The target was ATP synthase subunit delta from Xanthomonas campestris pv. campestris.

Target sequence: MSQALTLARPYARAAFAIAREGGKFAPWSDALAFSAQVAGDPRVAALLLNPALHQDQAVTLLAPPAAEADYQRFLGLLADAQRLALLPEIAGLYEQLRAEAEHVVKATVTSATDMSPAELATITAALKKRFGREVDVTTAVDASLIGGAVIDTGEMVIDGSLKGKLARLQNSLAH

Starting binder: RSTREIFLERLERIEREAVAAGGAGNQDLARQVRRIVDEIRVLSPPLLRRFMAIMERMYRRMQAR

Structure prediction before any mutation:
């Protein structure tokens, strides 16, 4: 792994964490692509090395129009650490983290009563096998279901509203 | 106002601030900035084509909403 990628990785993880917490992957992708392209231009890269250029001027130059405050603070962090030149590497590593995160299936399993750990593990394994991807399962209880469970992945809904339907679901998803 | 125009205005502000501050270092900065401004405004060379293509994509996304 190159030294630039090693130094860039903590910043890419920080950008990813902020974007994930705010649900803002796309805006942060756009902002990082802009800043990385500007910082990667040889003329701008040379300008960033000029000792008369103030750090606040460098941040302003690299920020996309109407950049949100969190992104401007992120650029300020890079400027303070003298790491603005790493923006191309940071953007690339951020996109890898985003791509991996967006391939995780998020499933909400809502049941009439609390699920046992064994039931949850069986459903999680079956979902992982069915989708061929990592699955992040969140459980919820809704007594109005009377029995059974509803699995919502955002892309599809599997309605097993009675315990018998849950058992059939487990059989169809399990090996 | 386009992303290109905003970027040029930022560069021109840096140039003005450097001229006002004075001294050989700031005059060198001002000259460096002016070269970049001139390249963006009057030259549309292939060297900037990739830069402008990405800027146009971002500009269109920002202008859409």
């Amino acid at each position: 792994m190159s030294q630039a990628l090693t130094l860039a990785r903590p910043y890419a993880r920080a950008a990813f964490a902020i974007a994930r917490e705010g649900g803002k992957f796309a805006p942060w992708s756009d902002a990082l692509a802009f800043s990385a392209q500007v910082a990667g231009d040889p003329r701008v890269a040379a300008l960033l090395l000029n000792p008369a250029l103030h750090q606040d001027q460098a941040v302003t130059l690299l920020a996309p129009p109407a950049a949100e405050a969190d992104y401007q603070r992120f650029l300020g962090l890079l400027a303070d650490a003298q790491r603005l030149a790493l923006l191309p590497e940071i953007a690339g590593l951020y996109e890898q983290l985003r791509a991996e995160a967006e391939h995780v299936v998020k499933a909400t399993v809502t049941s009439a009563t609390d699920m046992s750990p064994a039931e949850l593990a069986t459903i999680t394994a079956a979902l992982k096998k069915r989708f061929g991807r990592e699955v992040d399962v969140t459980t919820a209880v809704d007594a109005s279901l009377i029995g059974g469970a509803v699995i919502d992945t955002g892309e599809m809904v599997i309605d097993g509203s009675l315990k018998g339907k849950l058992a059939r679901l487990q059989n169809s998803l399990a090996h | 106002r386009s992303t290109r125009e905003i970027f040029l205005e930022r560069l021109e502000r840096i140039e003005r601030e450097a001229v006002a501050a004075g001294g050989a270092g700031n005059q060198d900065l001002a000259r460096q900035v002016r070269r970049i401004v001139d390249e963006i405004r009057v030259l549309s060379p292939p060297l900037l084509r990739r830069f402008m293509a990405i800027m146009e994509r971002m500009y269109r996304r920002m202008q859409a909403r």

All structures and outcomes here were predicted by a model rather than measured, so real binding may differ.

## Variant 1

Leu29 to Asn, in the binder's second helix, gave a poorer predicted binder. The leucine had rested against the target's Asn50, Ala52 and Leu53, and with asparagine the model could not place the binder reliably. A polar amide probably suited this partly greasy patch less well. The starting design remained the template, the best design so far and the basis for each next variant.

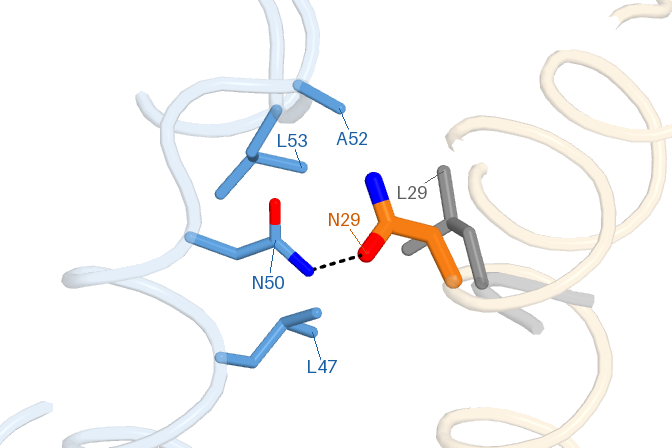
Leu29 to Asn near target Asn50, Ala52 and Leu53, with the old side chain gray, the new one orange and target residues blue. These views use one predicted model apiece and draw its polar contacts as dashes; the text goes by what most predictions agree on, which may be fewer bonds.

## Variant 2

In the third helix, Met58 to Leu ranked worse than the template. Methionine had lain against target Ala33 and Phe34, and the new pose was uncertain. Leucine is also hydrophobic, so its branched, less adaptable shape may have been the problem.

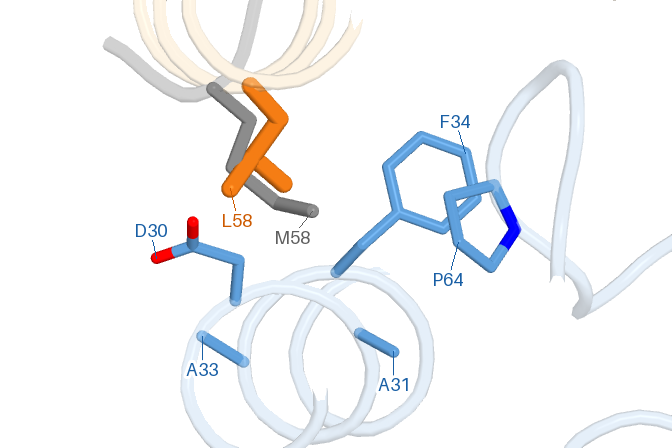
Met58 to Leu beside target Ala33 and Phe34.

## Variant 3

Leu11 to Val, in the first helix, was a predicted loss. The leucine had touched target Leu61. No dependable pose emerged, but valine, a carbon shorter, may have failed to reach that partner.

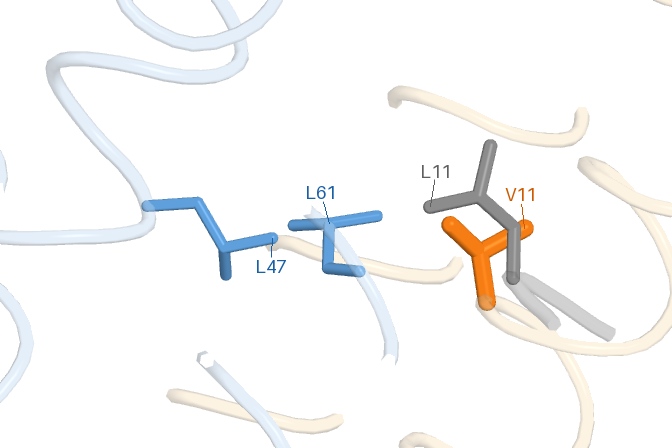
Leu11 to Val with target Leu47 and Leu61.

## Variant 4

Phe7 to Ser ranked about the same, and the template was kept. The first-helix ring had packed against target Val38 and Leu61, whereas serine left the binder's placement in doubt. The contacts did not explain why losing so large a side chain cost so little.

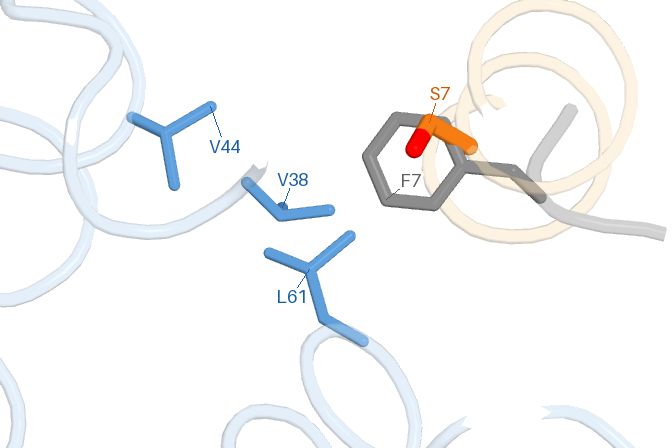
Phe7 to Ser near target Val38, Val44 and Leu61.

## Variant 5

Arg10 to Trp was predicted to destabilize the complex. From the first helix, arginine had hydrogen-bonded to the backbone of target Thr60 and Ala63 while leaning on Thr60. The variant had no settled pose, and a rigid indole probably could not reproduce those bonds.

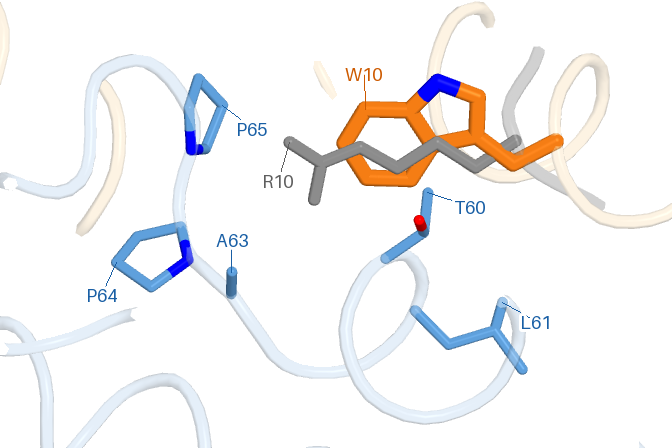
Arg10 to Trp beside target Thr60, Leu61 and Ala63.

## Variant 6

With Leu29 to Gln, the design was less likely to bind, by the model. No clear arrangement replaced leucine's packing against target Asn50, Ala52 and Leu53. Glutamine is longer than asparagine, so extra reach apparently did not make an amide suitable here.

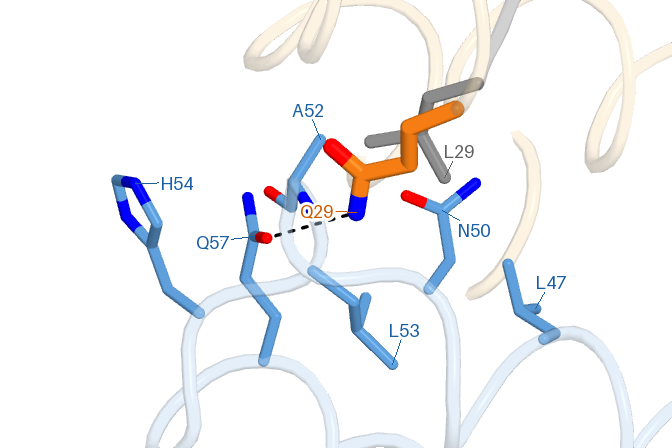
Leu29 to Gln among target Asn50, Ala52 and Leu53.

## Variant 7

Phe7 to Gln and Leu11 to Arg together ranked worse. Both original residues had met target Leu61, with Phe7 also reaching target Val38, and the new interface was unresolved. Polar and charged groups plausibly suited this hydrophobic surface poorly, though neither mutation was tested alone.

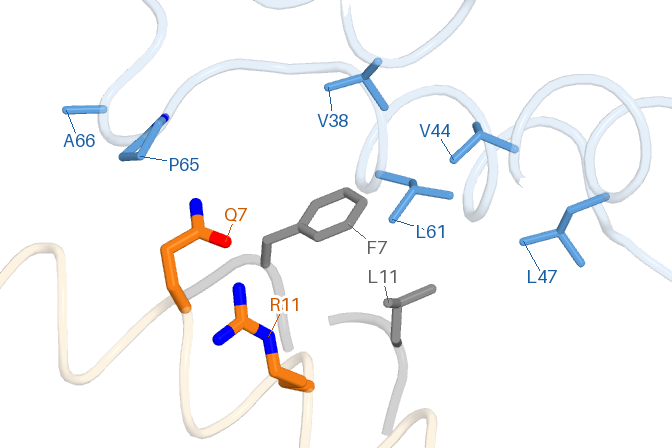
Phe7 to Gln and Leu11 to Arg, laid onto the template's pose near target Val38 and Leu61.

## Variant 8

Leu29 to Phe made a poorer predicted binder. The model no longer gave a trustworthy fit against target Asn50, Ala52 and Leu53. Taken with the two amides, this suggested that the site favored leucine's size and shape as well as its hydrophobicity.

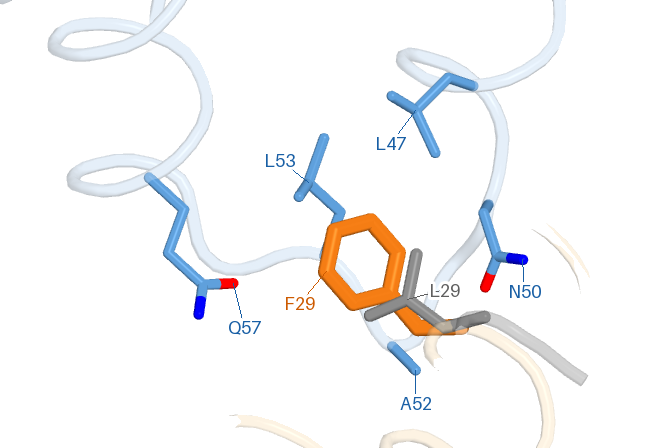
Leu29 to Phe, overlaid on the template's pose beside target Asn50, Ala52 and Leu53.

## Variant 9

Pairing Phe7 to Ile with Ile14 to His brought a predicted loss. In the first helix, Phe7 had contacted target Val38 and Leu61, and Ile14 target Leu53 and Gln57; their replacements could not be placed with confidence. Since position 7 had accepted serine, the polar histidine was the likelier cause, but the pair could not establish that.

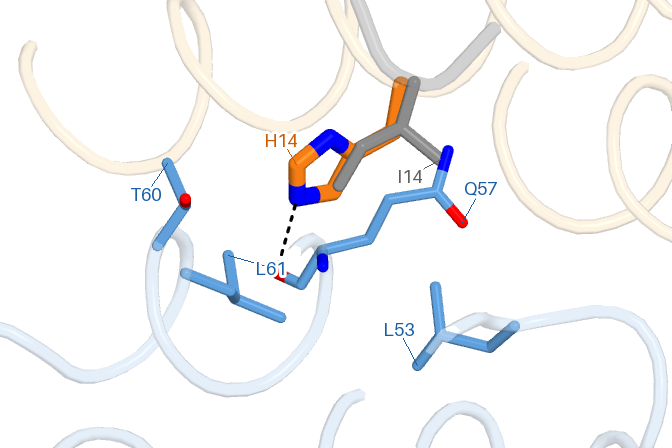
Ile14 to His near target Leu53 and Gln57.

## Variant 10

Val33 to Tyr, in the second helix, ranked worse. Valine had sat against the target's Leu47. The resulting pose was unreliable, perhaps because a large phenol ring crowded a space suited to a compact side chain.

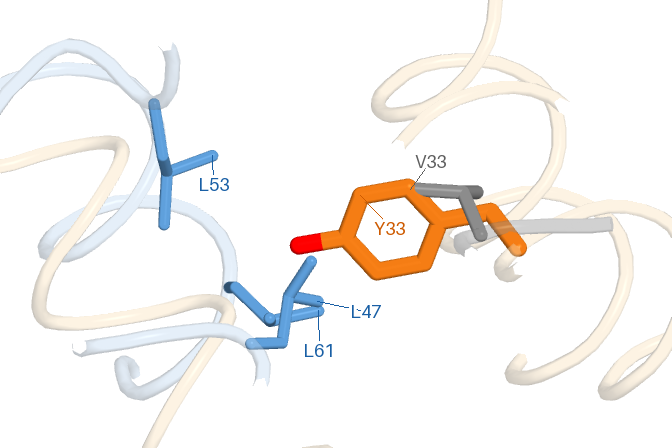
Val33 to Tyr, laid onto the template's pose with target Leu47, Leu53 and Leu61.

## Variant 11

Phe7 to Leu with Leu48 to His left the ranking essentially unchanged and was not kept. Leu7 retained target Leu61 and traded Val38 for Val44, while His48, in the third helix, lost leucine's contact with target Arg43.

The pose also shifted. Binder Ile6 gained target Phe34 as binder Met55 lost it, and target Leu61 gained packing from binder Ile14 and a backbone hydrogen bond from binder Arg10. These exchanges may have roughly cancelled.

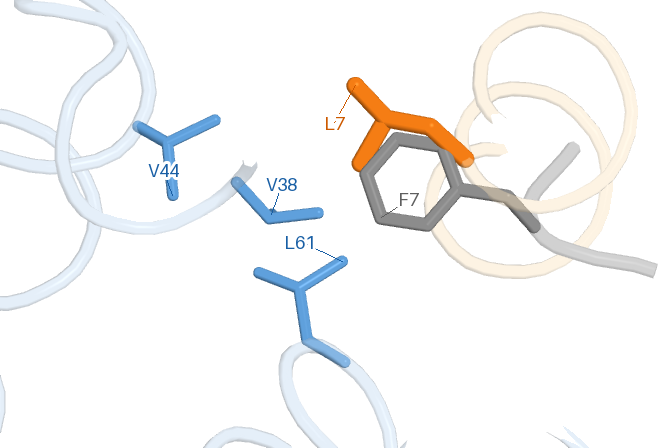
Phe7 to Leu with target Val38, Val44 and Leu61.

## Variant 12

Ile14 to Phe was predicted to destabilize the complex. Isoleucine had fitted against target Leu53 and Gln57, and phenylalanine yielded no convincing pose. As with the histidine-containing variant, a ring may have been the wrong shape for this spot.

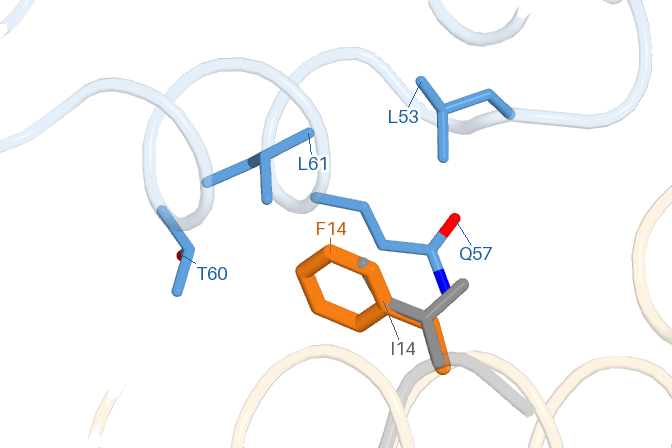
Ile14 to Phe beside target Leu53, Gln57 and Leu61.

## Variant 13

Leu48 to Glu was neither a predicted gain nor a loss, so the template stayed. Leucine's packing against target Arg43 disappeared, and glutamate found no lasting partner despite its complementary charge. The original contact seemed to contribute little.

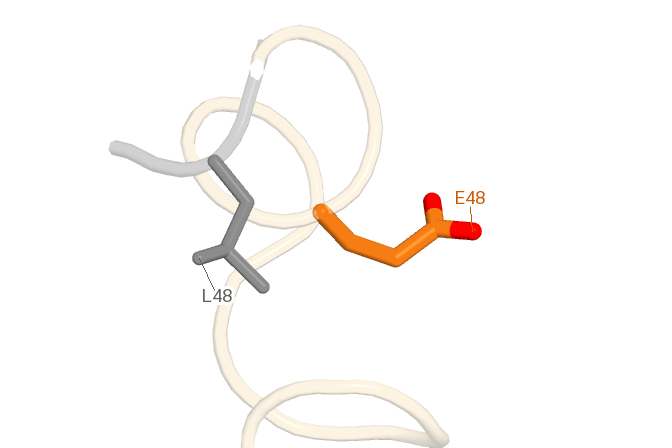
Leu48 to Glu, with the old binder laid onto the new pose and no target residue close enough to draw.

## Variant 14

Ile54 to His ranked level with the template and was not carried forward. Both side chains packed from the third helix against target Gln37, a polar partner that could presumably accommodate either.

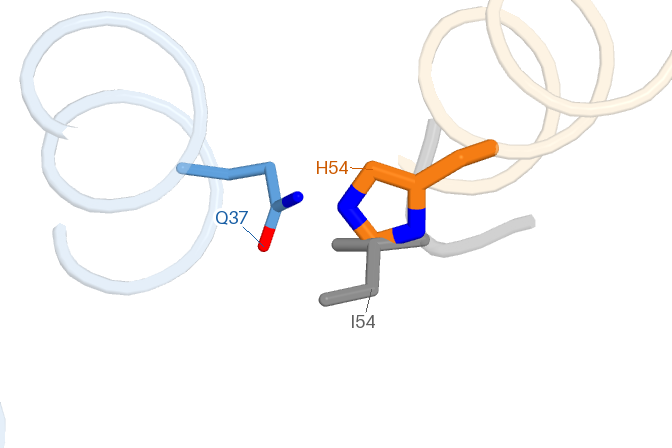
Ile54 to His beside target Gln37.

## Variant 15

Glu39 to Lys plus Arg61 to Lys made binding less likely, by the model. Glu39, in the second helix, had formed a salt bridge with target Arg43, while Arg61, in the third, had no consistent target contact. Although the new pose was doubtful, putting a positive charge opposite arginine was the more plausible cause.

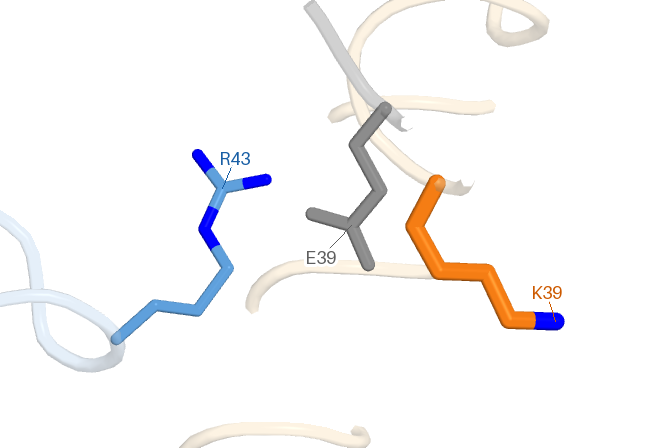
Glu39 to Lys near target Arg43.

## Variant 16

Glu39 to Asn, on its own, was a predicted loss. A shorter, neutral amide could not form the salt bridge with target Arg43, and the binder's position became uncertain. Removing the acid therefore appeared costly even without reversing the charge.

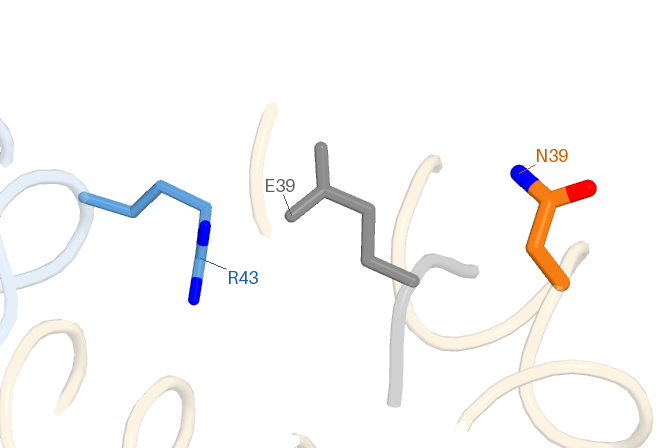
Glu39 to Asn, overlaid on the template's pose beside target Arg43.

## Variant 17

Val42 to Gly together with Leu48 to Ala ranked better and became the template. Position 42, in the second helix, had no steady hold on the target before or after, and Ala48 only grazed target Arg43, where leucine had packed. These contacts did not explain the gain, and neither mutation could be credited alone.

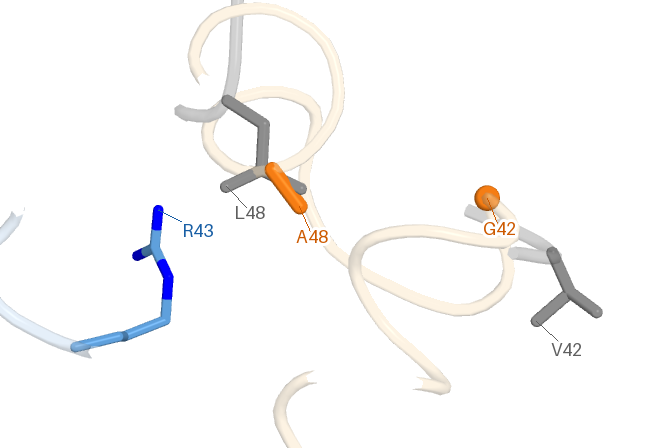
Leu48 to Ala and Val42 to Gly with target Arg43, the old binder laid onto the new pose.

## Variant 18

On that template, Thr3 to Tyr gave a far better predicted binder and was carried forward. Threonine, early in the first helix, had made no regular contact, whereas tyrosine packed against target Phe34 and Pro65. Aromatic rings pair well with both phenylalanine and proline, so covering this patch probably drove the gain.

Elsewhere, binder Met55 gained target Gln37, binder Met62 reached target Phe34, and binder Arg65 formed a salt bridge with target Asp30. Binder Phe7 lost its contact with target Val38.

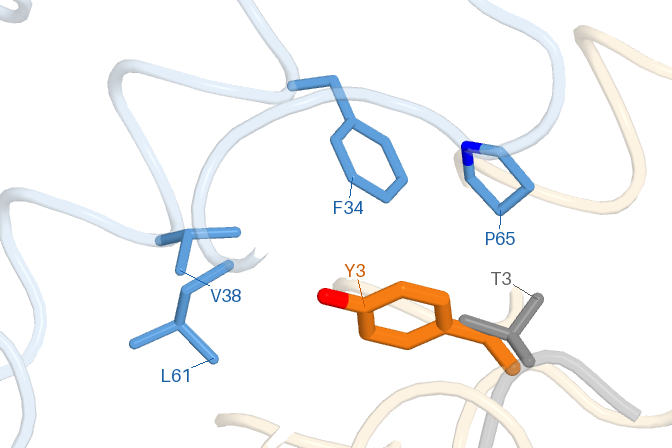
Thr3 to Tyr with target Phe34, Val38, Leu61 and Pro65.

## Variant 19

Leu47 to Ser, in the binder's third helix, was predicted to stabilize the complex and was kept. Leucine had merely brushed target Arg43, but serine hydrogen-bonded to it, including through backbone. Binder Phe51 also gained packing against target Val44. A small polar residue probably suited the charged arginine better.

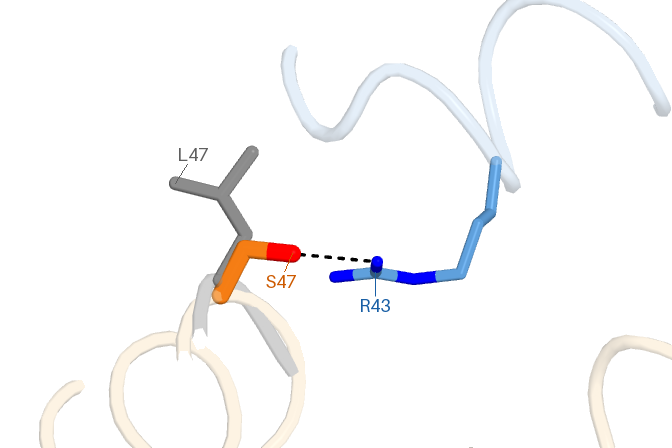
Binder Leu47 to Ser beside target Arg43.

## The resulting design

The best design overall combined Thr3 to Tyr, Val42 to Gly, Leu47 to Ser and Leu48 to Ala. It ranked far better than the start, with a confidently predicted interface.

Final binder: RSYREIFLERLERIEREAVAAGGAGNQDLARQVRRIVDEIRGLSPPSARRFMAIMERMYRRMQAR

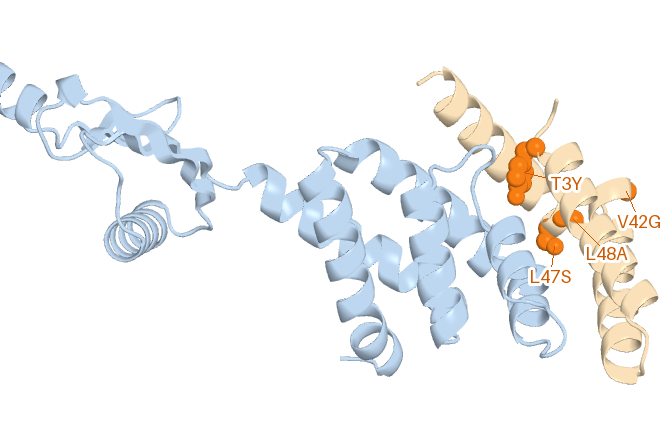
The whole final complex, with the target pale blue, the binder pale orange and side chains that differ from the start as orange spheres.

## What the predictions favored

The predictions favored hydrophobic side chains of well-matched shape on all three binder helices. An aromatic residue at position 3 covered target Phe34 and Pro65, and flexible Met58 lay against target Ala33 and Phe34, with binder Phe51, Met55 and Met62, all untested, packing nearby. Aliphatic Leu11, Ile14, Leu29 and Val33 covered the target's Leu47, Leu53 and Leu61.

Around that packing, the model preferred specific polar partners: Arg10 for the target backbone at Thr60 and Ala63, and acidic Glu39 and small, polar Ser47 for target Arg43. Binder positions 7, 48 and 54 were more forgiving, and small residues at 42 and 48 were favored as a pair.

The changes to avoid, by these predictions, were amides at binder position 29, bulky rings at 10, 14, 29 or 33, a shorter side chain at 11, leucine at 58, and loss of the negative charge at 39.